# Side-chain swaps in a minibinder against ribosomal protein uL24

The target is the bacterial large ribosomal subunit protein uL24.

Target sequence: MSRMELGPSSAGLRKGDEVRVISGRDKGKTGRVLSIDPRTRRITVEHANIIKRHTRANPAKNIKGGVVERESPMAISNVMLVCPACAKHTRTGRKQMPDGTKVRVCRRCGTTLEK

Starting binder sequence: GLSEEEKAELEKIIKPLDEILDALIDIIMAYYSKVDEIYEEAKKKGGKSKELKREAEEIEKIIRKMQKIKDEMMDFLDFLDALL

Co-folded model of the target and the binder:
């Protein structure tokens, strides 16, 4: 199957969600979503894909320089939501509540992922 | 947009694909665990077993193929979800 051309997508994930890395060097790790870029389909996950950056000294801003570790973006397809109820990785679904709002649900167990 | 009946039919297609995707990811993680075991065994032998390294590399090739299939399935399922 050829790769389909897709528009922006967050894959049903939001900042603050707990996710598990299912591919790459950090496979098996879990962490909170720090940011999502739907246009590039990239995600930054707390404590995952850590890189070292050299920060140049900038006395005008009181920055002394040094090495800083920070999370680097990874492909959003490398992670999946971890359901807080069943503790398993899952894709998200949608459910319309009686008041007409739509909420995310776990496709495995059906629990509401209120966000 | 799709009608409510069409959305219901689409959900019937999505559900079994989600189940297949879940199983595929479980298999991928099991293969990663096997590769980790092989590399740990190689470390116990001083890290110089060509046979163990070759075995791990063959499994990693399989993992890469499965990861590509997983990416395509996730892209397709995301496309279907966007129609809902």
């Amino acid at each position: 199957m050829s790769r389909m051309e897709l528009g922006p997508s967050s894959a049903g994930l939001r900042k603050g969600d707990e996710v598990r890395v299912i591919s790459g060097r950090d496979k098996g790790k879990t962490g909170r979503v720090l940011s999502i870029d739907p246009r590039t389909r990239r995600i930054t996950v707390e404590h995952a894909n850590i890189i070292k950056r050299h920060t140049r000294a900038n006395p005008a801003k009181n920055i002394k320089g040094g090495v800083v570790e920070r999370e680097s973006p990874m492909a959003i397809s490398n992670v999946m939501l971890v359901c807080p109820a069943c503790a398993k990785h899952t894709r998200t679904g949608r459910k319309q509540m009686p008041d007409g709002t739509k909420v995310r649900v776990c496709r495995r167990c059906g629990t509401t992922l209120e966000k | 947009g799709l009608s409510e009946e069409e959305k219901a039919e689409l959900e019937k297609i999505i559900k079994p694909l989600d189940e297949i995707l879940d199983a595929l990811i479980d298999i991928i993680m099991a293969y990663y665990s096997k590769v980790d075991e092989i590399y740990e065994e190689a470390k116990k032998k001083g890290g110089k077993s060509k046979e163990l390294k070759r075995e791990a590399e063959e499994i990693e090739k399989i993992i890469r193929k499965m990861q590509k299939i997983k990416d395509e399935m996730m892209d397709f399922l995301d496309f279907l979800d966007a129609l809902l």

All structures and binding effects described here are inferred by computation rather than observed.

1. The first step swaps leucine 77 to aspartate in the binder's second helix. Carrying it, the binder is predicted to be far weaker than the parent sequence, meaning the best design so far. Leu77 lies against target Arg91 and hydrogen-bonds to it through the backbone, whereas the variant cannot be placed reliably on the target. A carboxylate might seem a natural partner for arginine, but nonpolar contact appears to matter more here. Leu77 stays.

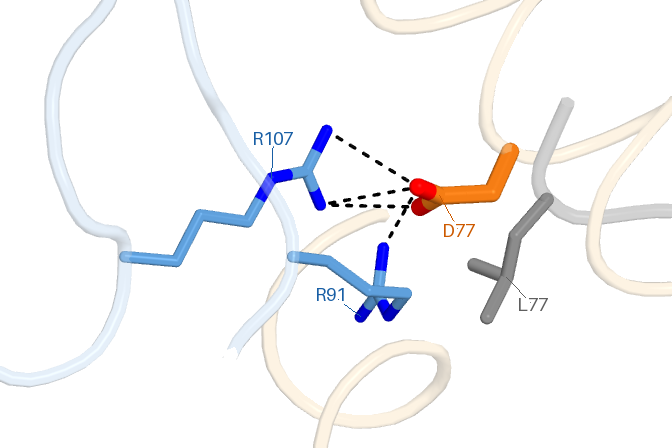
Leucine 77 to aspartate beside target Arg91 and Arg107, with the old side chain gray, the new one orange and target residues blue. These views use one predicted model apiece and draw its polar contacts as dashes; the text goes by what most predictions agree on, which may be fewer bonds.

2. For aspartate 75 to methionine, also in the second helix, the computed verdict on binding is steady. Asp75 forms a salt bridge with target Arg3 and rests against target Leu6, while methionine finds no lasting partner. Those contacts seem to contribute little, and the parent sequence is retained.

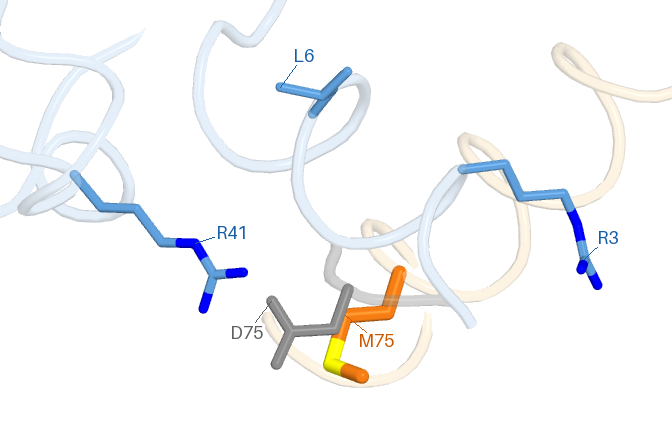
Aspartate 75 to methionine, with target Arg3, Leu6 and Arg41.

3. Taken alone, leucine 77 to glutamate is expected to make the binder hold the target far less tightly than the parent sequence does. Glutamate reaches one methylene farther than aspartate, yet leucine's fit against target Arg91 again gives way to an uncertain binding geometry. The likely trouble with both acids is that they put charge where a hydrocarbon is preferred. The swap is dropped.

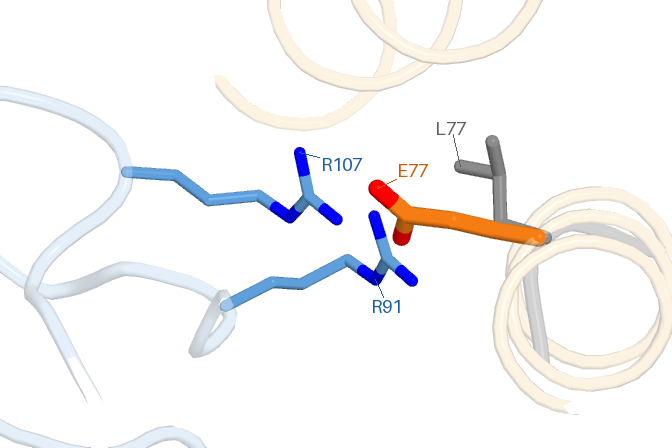
Leucine 77 to glutamate, overlaid on the parent's pose, with target Arg91 and Arg107.

4. This step pairs tyrosine 32 to aspartate, in the first helix, with methionine 74 to alanine, in the second. Judged against the parent sequence, the predicted hold on the target is looser. Tyr32 leans on target Lys27 and Met74 only grazes target Met80; the variant has no dependable bound arrangement. Both swaps remove nonpolar surface, but their effects cannot be separated, and neither is kept.

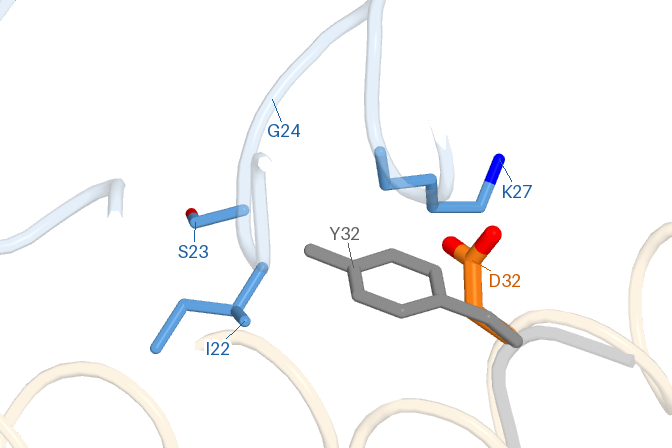
Tyrosine 32 to aspartate, overlaid on the parent's pose, with target Ile22, Ser23, Gly24 and Lys27.

5. Carrying aspartate 18 to leucine in the first helix and aspartate 78 to asparagine in the second, the binder is predicted to be much weaker than the parent sequence. Asp18 forms salt bridges with target Arg91 and Arg107, whereas Asp78 merely brushes Arg91. With both charges gone, the binder's placement becomes unclear. Asp18 has more contacts to lose, although the paired swaps do not prove it responsible. Both aspartates remain.

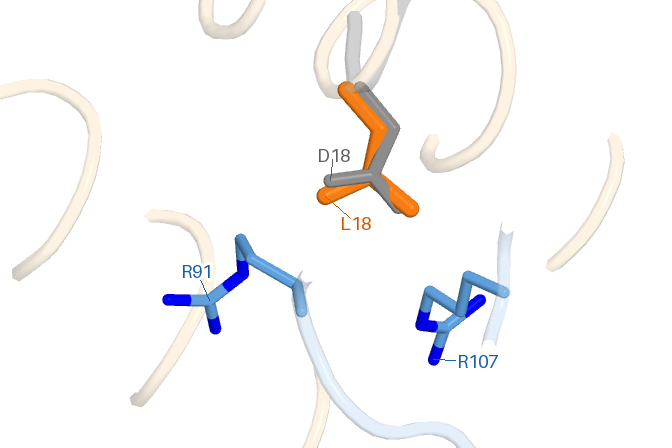
Aspartate 18 to leucine, with target Arg91 and Arg107.

6. For aspartate 22 to tyrosine, in the first helix, the computed verdict is improved binding. Asp22 forms a salt bridge with target Arg108. Tyrosine gives up that charge pairing but still lies against Arg108, and it adds packing against target Thr90 and hydrogen bonds to Thr90 and the backbone of target Arg91. A broad ring tipped with a hydroxyl plausibly suits this partly polar surface better than a short acid. The variant becomes the parent sequence.

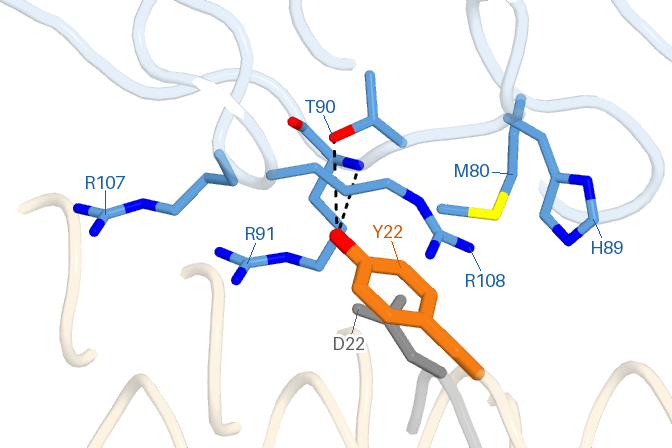
Aspartate 22 to tyrosine, with target Met80, Thr90, Arg91 and Arg108.

7. On its own, isoleucine 25 to glutamate in the first helix is expected to leave binding far less tight than in the parent sequence. Ile25 nestles against target Ile22 and Met80, both hydrophobic, and no trustworthy complex emerges with glutamate in its place. Burying a carboxylate there would probably strip away its water with little compensation. Ile25 is retained.

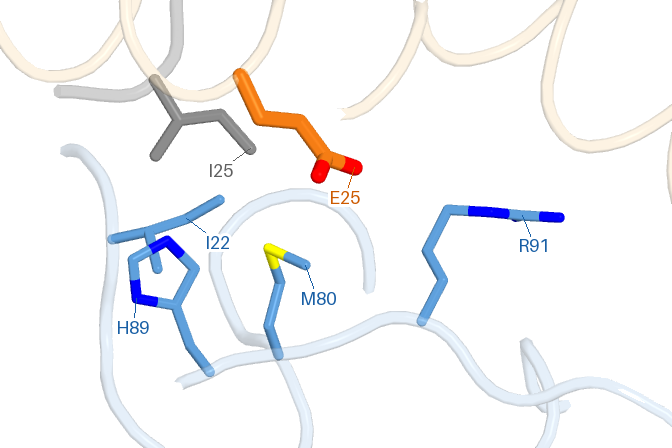
Isoleucine 25 to glutamate, with target Ile22, Met80, His89 and Arg91.

8. With aspartate 75 to isoleucine, the binder's modelled hold is neither firmer nor looser than that of the parent sequence. Asp75 now touches only target Leu6, and isoleucine makes no persistent contact despite being nonpolar like that leucine. Elsewhere, binder Gln67 gains contact with target Ser23, with no evident net benefit. The swap is not carried forward.

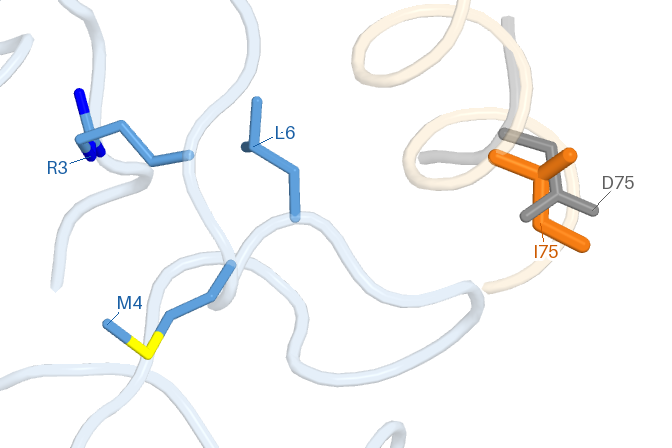
Aspartate 75 to isoleucine, with target Arg3, Met4 and Leu6.

9. Carrying tyrosine 22 to glutamate along with glutamate 72 to aspartate in the second helix, the binder is predicted to be far weaker than the parent sequence. Glu22 restores the salt bridge to target Arg108 but forfeits tyrosine's contacts with target Thr90 and the Arg91 backbone. Binder position 72 goes from no stable contact to a glancing one with target Arg3. The loss of tyrosine is the likelier cause, though it is not isolated. Both swaps are discarded.

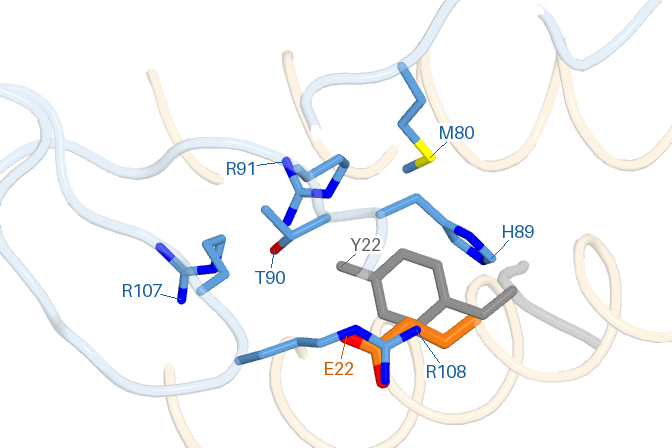
Tyrosine 22 to glutamate, with target Met80, Thr90, Arg91 and Arg108.

10. For lysine 70 to methionine, in the second helix, the predicted verdict is essentially unchanged binding. Lys70 donates a hydrogen bond to the backbone of target Ser77, while methionine settles against target Ile22 instead. Binder Tyr32 also loses touch with target Ser23. The gains and losses may roughly cancel, and Lys70 stays.

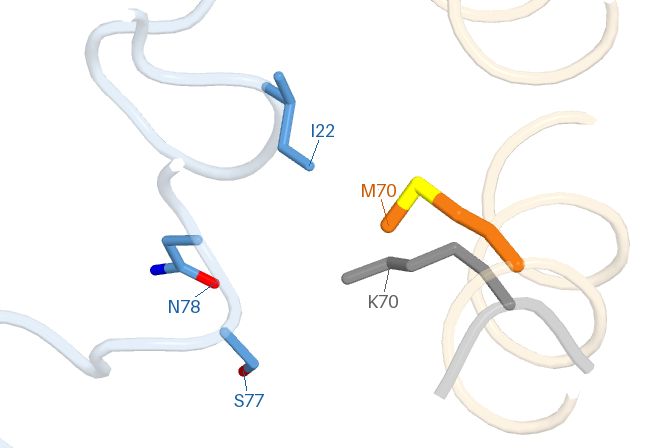
Lysine 70 to methionine, with target Ile22, Ser77 and Asn78.

11. Taken alone, glutamate 72 to arginine gives a variant expected to bind about as tightly as the parent sequence. Neither side chain engages the target consistently, although binder Phe79 picks up contact with target Met4. Tolerance of a charge reversal suggests that position 72 matters little, which also points toward position 22 as the source of the loss in step 9. The parent sequence stands.

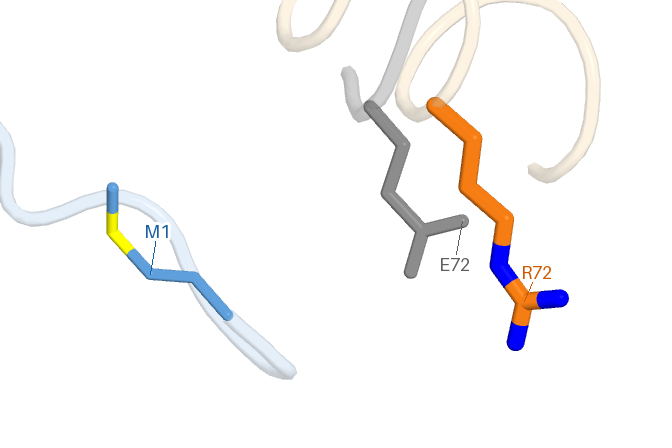
Glutamate 72 to arginine, with target Met1.

12. Judged against the parent sequence, the aspartate 75 to glutamate variant has much the same predicted hold. The longer acid only skims target Leu6, on which aspartate rests, and target Ser23 gains contact with binder Gln67 while losing it with binder Tyr32. Position 75 appears indifferent to both the acidic and the nonpolar replacements tried. Asp75 remains.

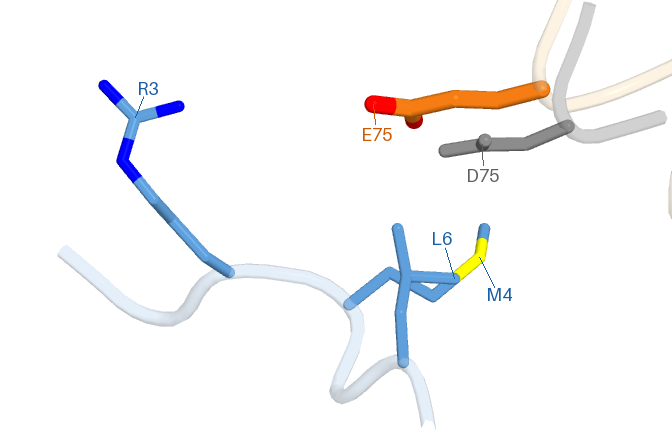
Aspartate 75 to glutamate, with target Arg3, Met4 and Leu6.

13. Carrying aspartate 81 to tyrosine, near the end of the second helix, the binder is predicted to be much weaker than the parent sequence. Asp81 forms salt bridges with target Arg91 and Arg107, whereas tyrosine simply lies against Arg107. Target Arg91 also loses its salt bridge with binder Asp18 and its packing with Leu77, though it gains contact with Tyr22. The small acid may therefore help position that arginine for its other partners. Asp81 is kept.

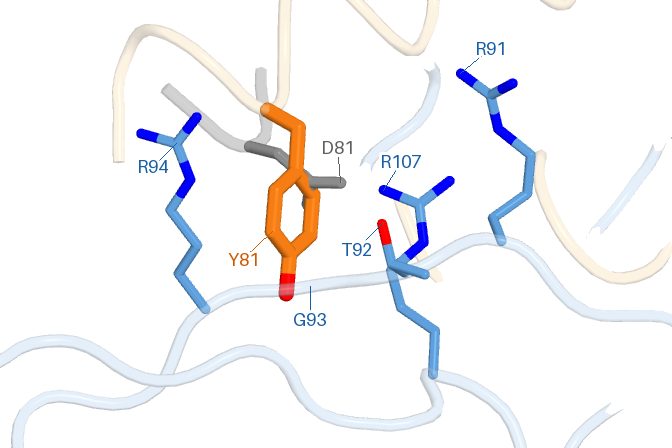
Aspartate 81 to tyrosine, with target Arg91, Thr92, Arg94 and Arg107.

14. For aspartate 78 to glutamate, the computed verdict is stronger binding. In the parent sequence, Asp78 pairs with target Arg91. Glutamate instead forms a salt bridge with target Arg41 and a hydrogen bond to target Ser9, while binder Tyr32 slips off target Ser23. The extra methylene apparently lets the same charge reach a fresh patch, and Arg91 has other acidic partners available. Glu78 joins Tyr22 in the parent sequence.

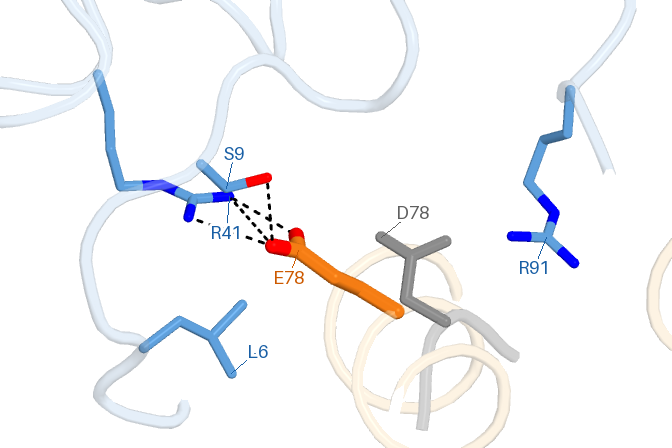
Aspartate 78 to glutamate, with target Leu6, Ser9, Arg41 and Arg91.

15. By itself, methionine 74 to aspartate is expected to make binding less tight than in the parent sequence. Met74 by now sits against target Ile22 and Met80. Aspartate keeps neither contact, and the hydrogen bond from binder Gln67 to the Ile22 backbone disappears too. As in step 7, an acid seems poorly matched to this hydrophobic patch. The swap is set aside.

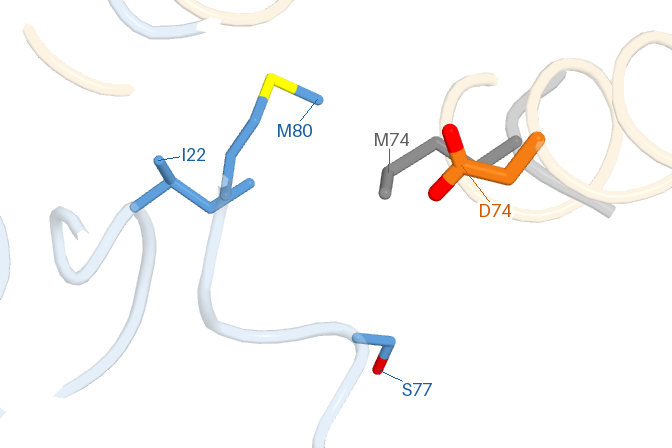
Methionine 74 to aspartate, with target Ile22, Ser77 and Met80.

16. This step combines glutamine 67 to isoleucine with methionine 74 to leucine, both in the second helix. Judged against the parent sequence, the modelled hold is firmer. Ile67 keeps glutamine's contact with target Ser23 but loses its hydrogen bond to the backbone of target Ile22. Leu74 rests on target Ser77 instead of Ile22 and Met80. Meanwhile, binder Tyr32 regains Ser23 and hydrogen-bonds to the backbone of target Gly24, and binder Lys70 hydrogen-bonds to Ser23. The gain may come from this closer seating of other residues, and neither swap can be credited alone. Both are carried forward.

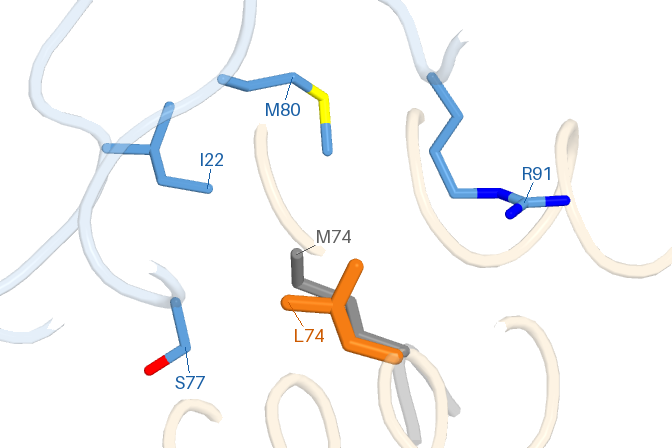
Methionine 74 to leucine, with target Ile22, Ser77, Met80 and Arg91.

17. Carrying glutamate 78 to lysine, the binder is predicted to be far weaker than the parent sequence. Glu78 touches target Leu6, hydrogen-bonds to Ser9 and pairs with Arg41; lysine makes only faint contact with target Ala11 and Arg91. Binder Asp75 also parts from Leu6. A positive charge is probably unwelcome near these arginines, each of which can pair with an acid at this position. Glu78 stays.

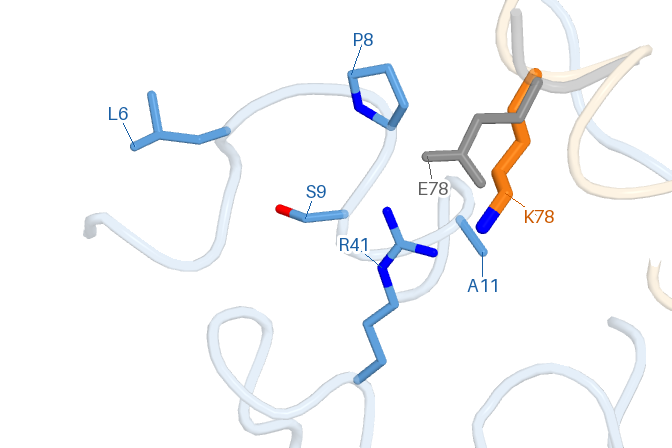
Glutamate 78 to lysine, with target Leu6, Ser9, Ala11 and Arg41.

The best design overall comes from step 16 and carries aspartate 22 to tyrosine, glutamine 67 to isoleucine, methionine 74 to leucine and aspartate 78 to glutamate. It is predicted to bind far better than the starting design, and its interface is modelled with confidence.

Final binder sequence: GLSEEEKAELEKIIKPLDEILYALIDIIMAYYSKVDEIYEEAKKKGGKSKELKREAEEIEKIIRKMIKIKDEMLDFLEFLDALL

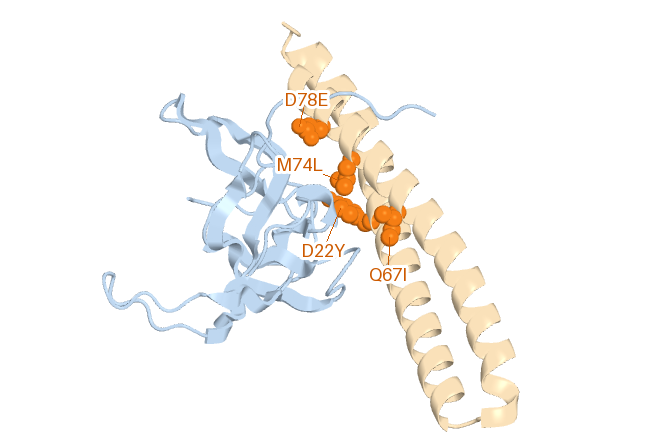
The whole final complex, with the target pale blue, the binder pale orange and side chains that differ from the start as orange spheres.

The predictions favor a binder that meets the target's arginines with both charge and nonpolar surface. Around target Arg91 and Arg107, that means aspartate at binder position 81, probably another at 18, and leucine at 77. At binder position 78 they favor an acid long enough to reach target Arg41 and Ser9. At 22 they favor tyrosine, whose packing and hydrogen bonds around target Thr90 appear to outweigh a salt bridge to Arg108.

Near target Ile22, Ser23, Ser77 and Met80, the predictions favor hydrophobic binder side chains: Ile25, together with Ile67 and Leu74, which are supported only as a pair. Binder Tyr32 seems worth preserving beside target Lys27, though it is never swapped alone. Binder positions 70, 72 and 75 tolerate the replacements tried but gain nothing from them. The changes to avoid, by these predictions, are acids at 25, 74 or 77, lysine at 78, and a bulky neutral ring in place of the acid at 81.